Editing an antibody against Pantoea DNA polymerase V

The starting design is an antibody Fv whose heavy and light chains sit across helices, strands and loops of DNA polymerase V from Pantoea, possibly one domain of it. Every structure here, and every gain, loss or tie in binding, is computed rather than measured.

Target: MLRECEKEVAFRNAIRRDAKGRCTVMTVDFVQELAKLNWHFTLKEANRWVEIYICTFRDVSTKEGEERTFQVFSPSGSV

Starting design: VH: EVQLVQSGAEVKKPGESLKISCKASGYNLTYILIGWVRQMPGKGLEWMGIINPEYSYTRYSPSFQGQVTISADKSISTAYLQWSSLKASDTAMYYCARSNKKEKDTEYWGQGTLVTVSS VL: DIQMTQSPSSLSASVGDRVTITCQASQDDYSTYNWYQQKPGKAPKLLIYDADDLATGVPSRFSGSGSGTDFTLTISSLQPEDIATYYCQQVDVFNEATFGQGTKVEIK

Numbering is sequential along each chain. Heavy-chain CDR-H2 lies against target E51 to Y53 and reaches E8. Light-chain CDR-L3 meets target F11 and Y53 to F57, while CDR-L1 covers I15, R17 and C23. Both chains touch the target's tail, F73 to V79. Each round edits the best design so far and is judged against it.

What happens to binding if we go with heavy-chain K104→P + light-chain S31→G?

Prediction: It gets weaker. In CDR-H3, proline keeps the lysine's contact with target F73 and adds R58, while the CDR-L1 glycine only grazes target T56 and V72. Light-chain F94 loses target F11. Proline restricts a backbone and glycine frees it, so either may unsettle its loop.

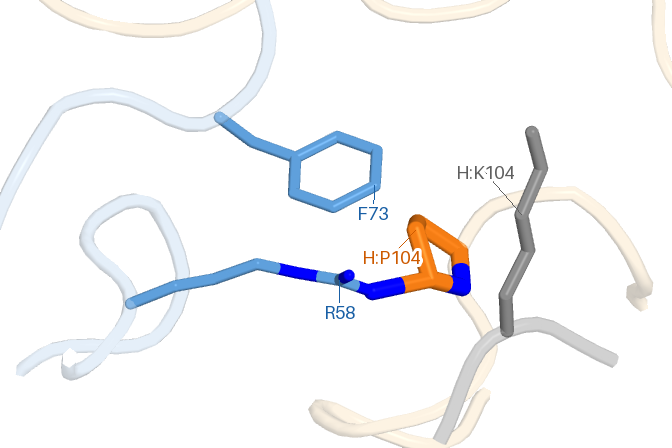
Heavy-chain K104→P by target R58 and F73, with the old binder laid onto the new pose, the old side chain gray, the new one orange and target residues blue. In every panel, a dashed line is a polar contact in that particular model; some don't hold up in repeat predictions, and the text doesn't count them.

Would you be able to tell me whether heavy-chain Y55→V + K102→L damages the interface?

Prediction: Yes, binding likely suffers badly. Heavy-chain Y55 rests on target E51 and I52, whereas K102 has no steady partner. The edited antibody cannot be placed reliably, so its contacts are unknown. Valine may be too short to replace the ring.

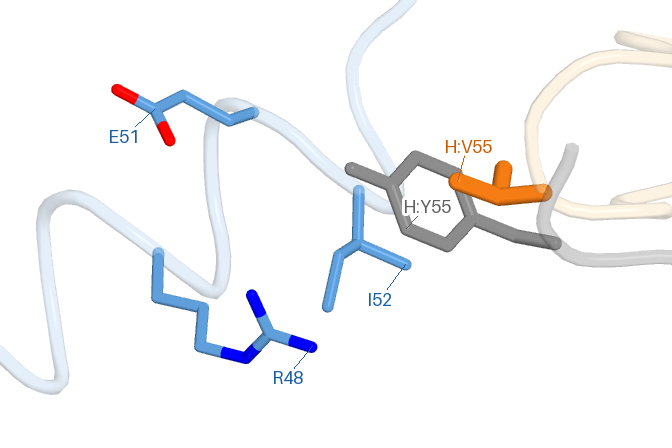
Heavy-chain Y55→V by target R48, E51 and I52.

Is heavy-chain Y31→G + light-chain Y30→F likely to strengthen binding?

Prediction: No, it is probably neutral. Heavy-chain position 31, in CDR-H1, makes no lasting contact either way. Light-chain F30 covers target I15, R17 and C23 as tyrosine does, and adds R12, so the hydroxyl seems dispensable.

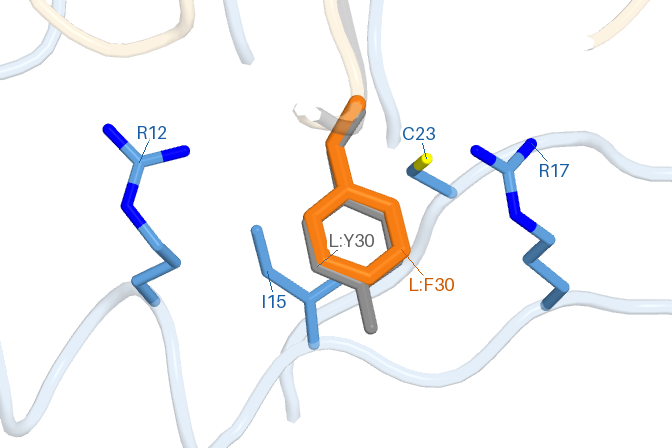
Light-chain Y30→F by target R12, I15, R17 and C23.

Would heavy-chain L33→Q + S99→Y tighten or loosen the grip on the target?

Prediction: Loosen it. Heavy-chain L33 sits against target C55, which the polar glutamine hardly reaches. Where serine only skims the tail, the CDR-H3 tyrosine touches target S78 and hydrogen-bonds to the C55 backbone. Light-chain N95 loses its bonds to the target's Y53 and C55 backbone, so the ring may be displacing an existing arrangement.

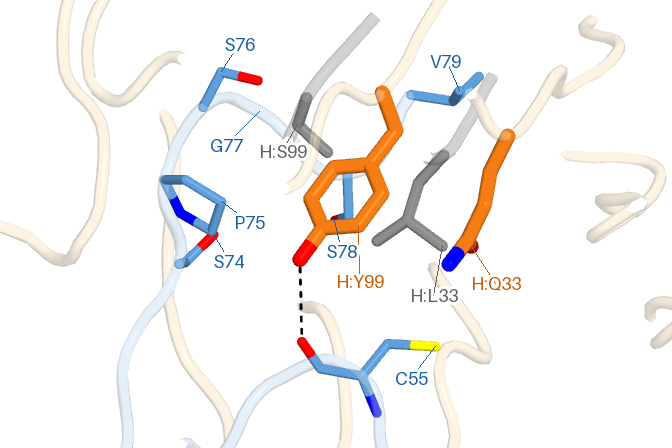
Heavy-chain S99→Y + L33→Q by target C55 and S74 to V79.

What happens to binding with heavy-chain L33→F + Y55→R?

Prediction: It weakens. Phenylalanine preserves the contact with target C55, but arginine keeps only I52 of the tyrosine's partners and misses E51 despite their opposite charges. Heavy-chain K101 also loses the target's E51 backbone, and heavy-chain I50 leaves target V79. Either edit could be responsible.

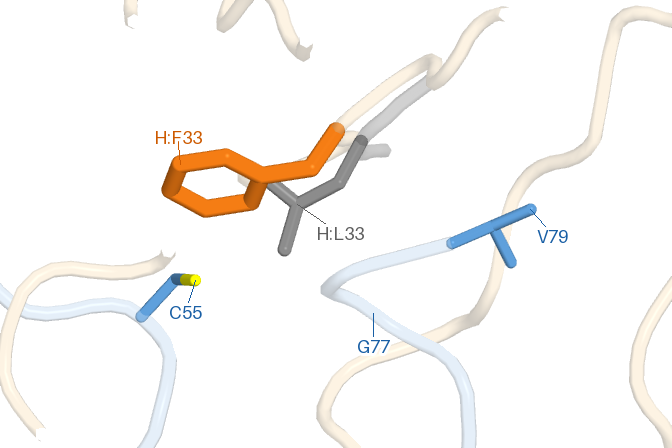
Heavy-chain L33→F by target C55, G77 and V79.

Can you tell me whether light-chain Y30→T + T32→K + D50→S damages the interface?

Prediction: No, binding likely holds. Threonine keeps target I15 and C23 but not R17. Lysine gives up target V72 and brushes the tail, while serine, like aspartate, hydrogen-bonds to target S74. A new salt bridge from light-chain D29 to target R12 may compensate. Light-chain N95 again loses its bonds to the target backbone, so that loss need not be costly.

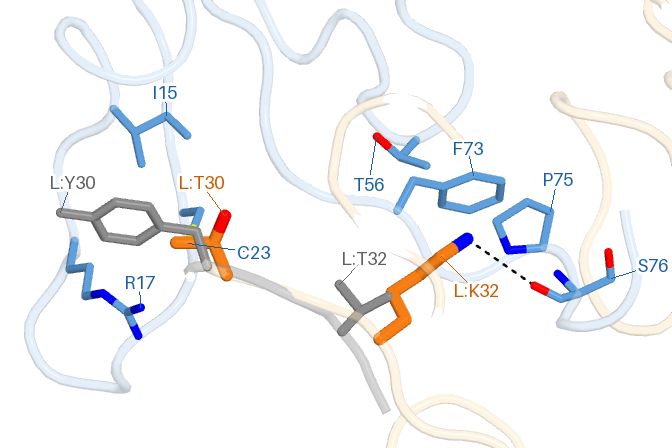
Light-chain Y30→T + T32→K by target I15, R17, C23 and F73.

Is heavy-chain L33→V + K101→Q + light-chain V91→D likely to strengthen binding?

Prediction: No, it probably weakens it greatly. No dependable pose emerges. The edits shorten the side chain on target C55, remove the lysine that bonds to the target's E51 backbone, and put a charge near target T56 and S78. Burying an unpaired charge is costly, but the three effects cannot be separated.

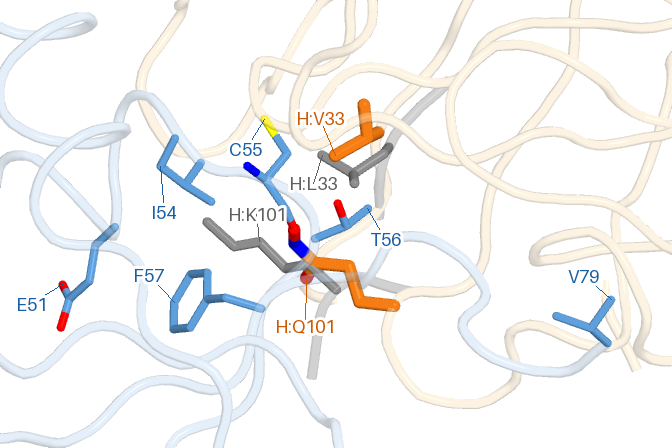
Heavy-chain K101→Q + L33→V by target E51 and I54 to F57.

Would heavy-chain L33→I + light-chain D92→T + F94→M tighten or loosen the grip?

Prediction: Tighten it. Isoleucine stays on target C55, and threonine, like aspartate, just grazes T56. In CDR-L3, methionine keeps target E8 and I54 and trades F11 for R12; its flexibility may suit this spot better than a ring. Heavy-chain K101 gains target C55 and the I54 backbone, and heavy-chain N52 bonds to the target's I52 backbone. All three edits carry forward, with the credit shared.

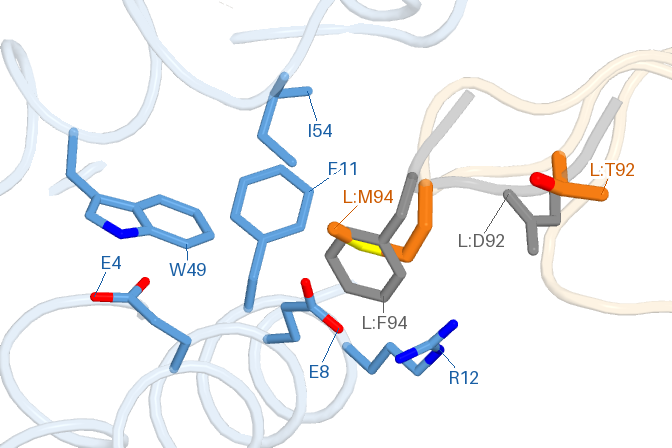
Light-chain F94→M + D92→T by target E8, F11, R12 and I54.

What happens to binding if we go with light-chain D50→E + A55→Q?

Prediction: It improves. By now the CDR-L2 aspartate scarcely reaches target S74, whereas the longer glutamate lies against it and hydrogen-bonds to its backbone. Position 55 has no steady partner before or after. Along the tail, heavy-chain W109 gains target V79 as heavy-chain I50 and W47 lose their holds. Extra reach is a plausible reason for the gain, and both edits are kept.

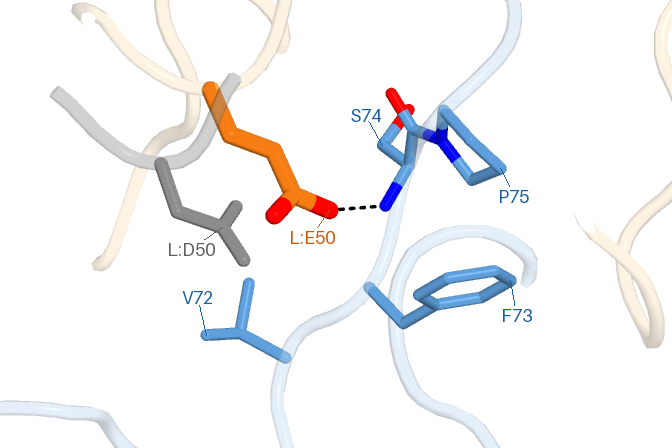
Light-chain D50→E by target V72 to P75.

Would you be able to tell me whether heavy-chain Y57→N + R59→E harms the interface?

Prediction: Yes, binding likely suffers severely. Asparagine still touches target Y53 and adds a bond to the I52 backbone. But reversing the charge at heavy-chain 59 ends the salt bridge to target E8, and the pose shifts. An acid facing an acid is a likely cause, though the lost ring may also matter.

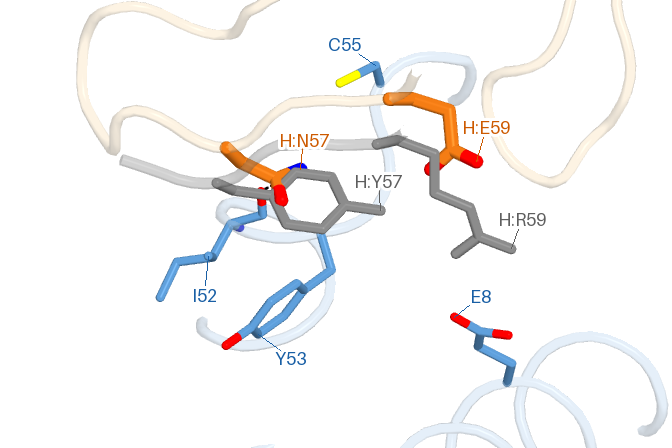
Heavy-chain Y57→N + R59→E by target E8, I52, Y53 and C55.

Is light-chain Y30→L + E96→T likely to strengthen binding?

Prediction: No, it probably weakens it. Tyrosine covers target R12, I15 and C23, while leucine only skims that patch, and light-chain V93 loses target F11. Since threonine at light-chain 30 is tolerated in an earlier combination, losing the ring is an incomplete explanation. Position 96 has no steady target contact but could act indirectly.

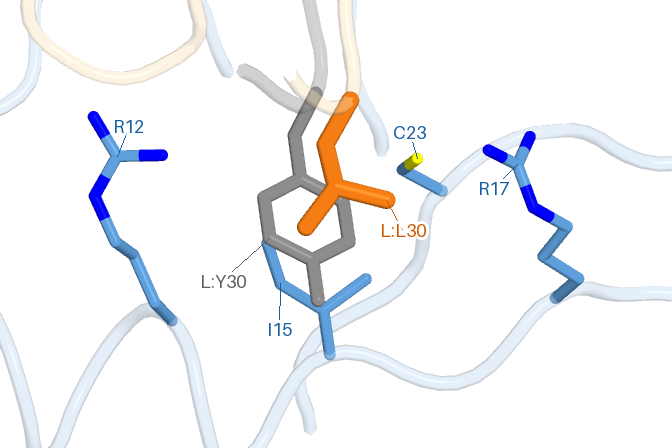
Light-chain Y30→L by target R12, I15, R17 and C23.

Would heavy-chain K104→P + light-chain E50→D + E96→T tighten or loosen the grip?

Prediction: Loosen it. Proline exchanges target F73 and P75 for R58, aspartate leaves target S74 for a salt bridge with R22, and position 96 remains out of contact. Heavy-chain R59 also loses target E8. The new salt bridge apparently cannot offset these losses.

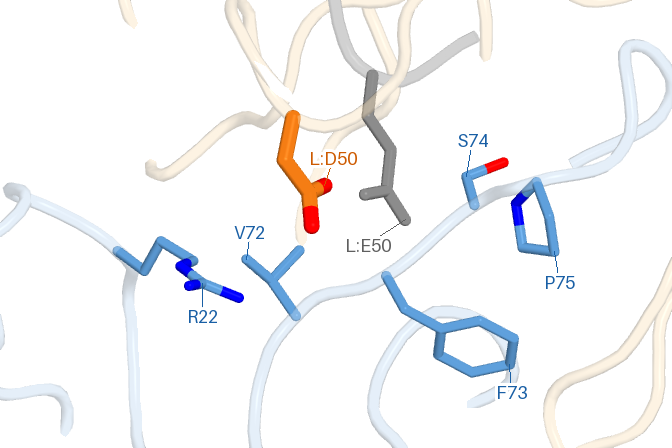
Light-chain E50→D by target R22 and V72 to P75.

What happens to binding with heavy-chain K101→W + light-chain D29→Y + Q89→S?

Prediction: It gets weaker. Tryptophan rests on target C55 but lacks the lysine's hydrogen bonds to the E51 and I54 backbone. Tyrosine forfeits the salt bridge to target R12, and serine loses a faint touch on target S78 and V79. Giving up well-matched polar partners probably accounts for the drop.

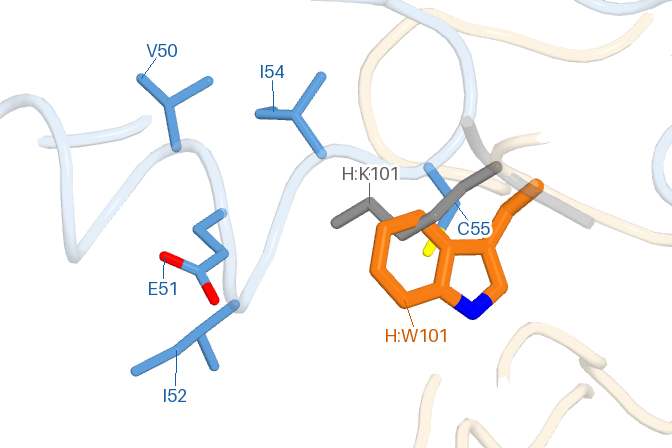
Heavy-chain K101→W by target V50, E51, I52, I54 and C55.

Can you tell me whether heavy-chain Y55→R + light-chain Q55→M damages the interface?

Prediction: Yes, binding likely suffers greatly. The tyrosine here both hydrogen-bonds to target E51 and lies on E51 and I52. Arginine retains only I52 and brings its charge close to target R48, while heavy-chain K104 nears target R58. Light-chain 55 still has no steady partner, so the lost tyrosine and charge repulsion are the likelier causes.

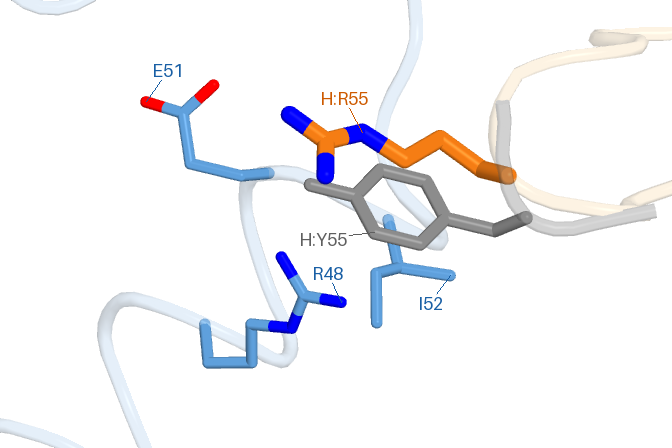
Heavy-chain Y55→R by target R48, E51 and I52.

Is heavy-chain I33→V + Y57→F likely to strengthen binding?

Prediction: No, it probably weakens it sharply. Valine still meets target C55, and phenylalanine keeps Y53 and adds C55. Farther away, light-chain T32 and E50 lose holds on target S74. The local contacts do not explain so large a drop from removing a methyl and a hydroxyl.

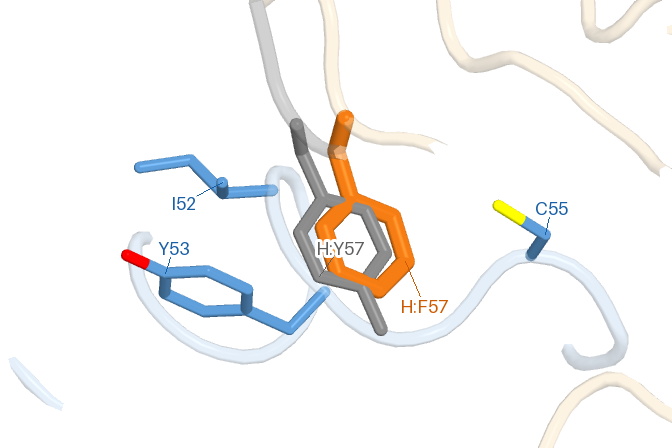
Heavy-chain Y57→F by target I52, Y53 and C55.

Would heavy-chain K102→Y + E107→D tighten or loosen the grip?

Prediction: Tighten it. Both CDR-H3 positions touch the target only lightly: tyrosine adds E51 to the lysine's R58, and aspartate adds P75 and S76 to the glutamate's G77. Heavy-chain W47 regains the target's S78 backbone and heavy-chain I50 settles on target S78 and V79, though light-chain E50 loses its hydrogen bond. The benefit may come from reseating the tail. Both edits carry forward.

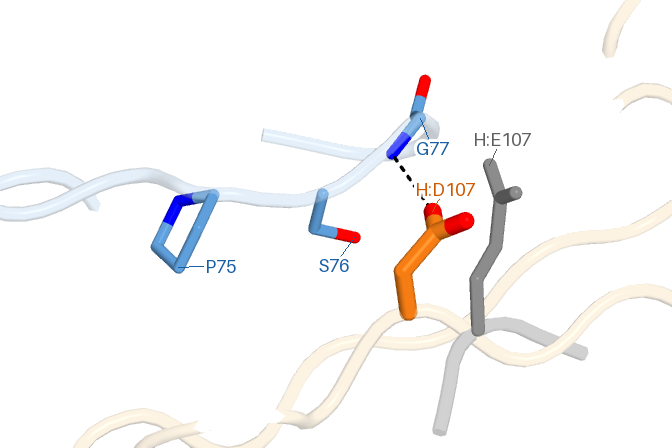
Heavy-chain E107→D by target P75, S76 and G77.

What happens to binding if we go with heavy-chain Y102→K + D107→E + light-chain M94→F?

Prediction: It gets much weaker. Lysine now grazes target F73, glutamate sits on G77, and phenylalanine adds F11 and R12 to the methionine's E8 and I54. Yet the pose shifts, and heavy-chain W47 and I50 lose holds on the tail. This undoes the previous round, but the fall is larger than that gain, which suggests that the methionine matters too.

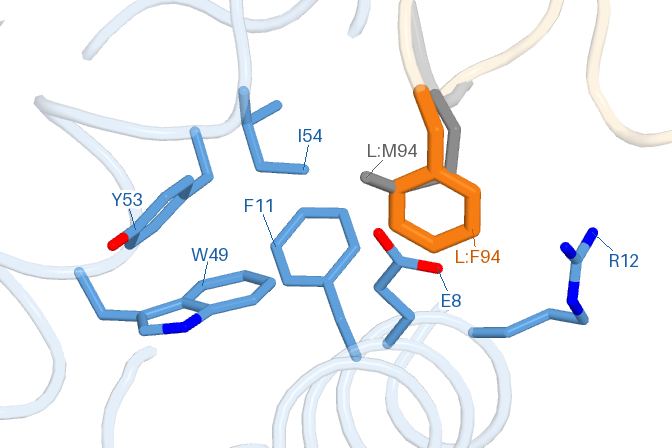
Light-chain M94→F by target E8, F11, R12 and I54.

The best design overall carries heavy-chain L33→I + K102→Y + E107→D and light-chain D50→E + A55→Q + D92→T + F94→M. It is predicted to bind far better than the start, with a confidently modelled interface.

Final design: VH: EVQLVQSGAEVKKPGESLKISCKASGYNLTYIIIGWVRQMPGKGLEWMGIINPEYSYTRYSPSFQGQVTISADKSISTAYLQWSSLKASDTAMYYCARSNKYEKDTDYWGQGTLVTVSS VL: DIQMTQSPSSLSASVGDRVTITCQASQDDYSTYNWYQQKPGKAPKLLIYEADDLQTGVPSRFSGSGSGTDFTLTISSLQPEDIATYYCQQVTVMNEATFGQGTKVEIK

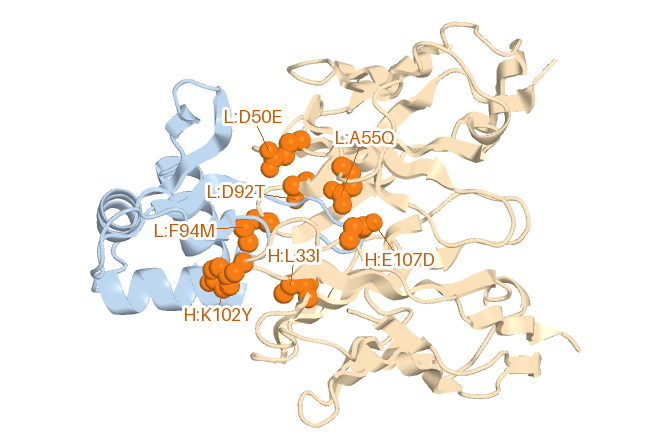
The final complex, with the target pale blue, the binder pale orange and side chains that differ from the start as orange spheres.

What does this target want from a binder? Edits are always combined, so each preference is an inference. Along target E51 to C55, the predictions favor heavy-chain tyrosines at 55 and 57, isoleucine at 33, and a lysine at 101 that reaches the target backbone. They favor opposite charges, with heavy-chain R59 facing target E8 and light-chain D29 facing target R12. Nearby, light-chain V93 supplies a small nonpolar side chain for target F11 and F57, and flexible M94 fits against target E8 and I54.

The target's tail is held by both chains, including heavy-chain W47, I50 and S99 and light-chain N34, Y36 and Y49. Here the predictions favor light-chain E50 and the heavy-chain pair Y102 and D107. They disfavor combinations with heavy-chain valine at 33, valine or arginine at 55, an acid at 59 or proline at 104, and those with light-chain threonine at 96. Added contacts alone are a poor guide, since several designs gain them and still fall in predicted binding.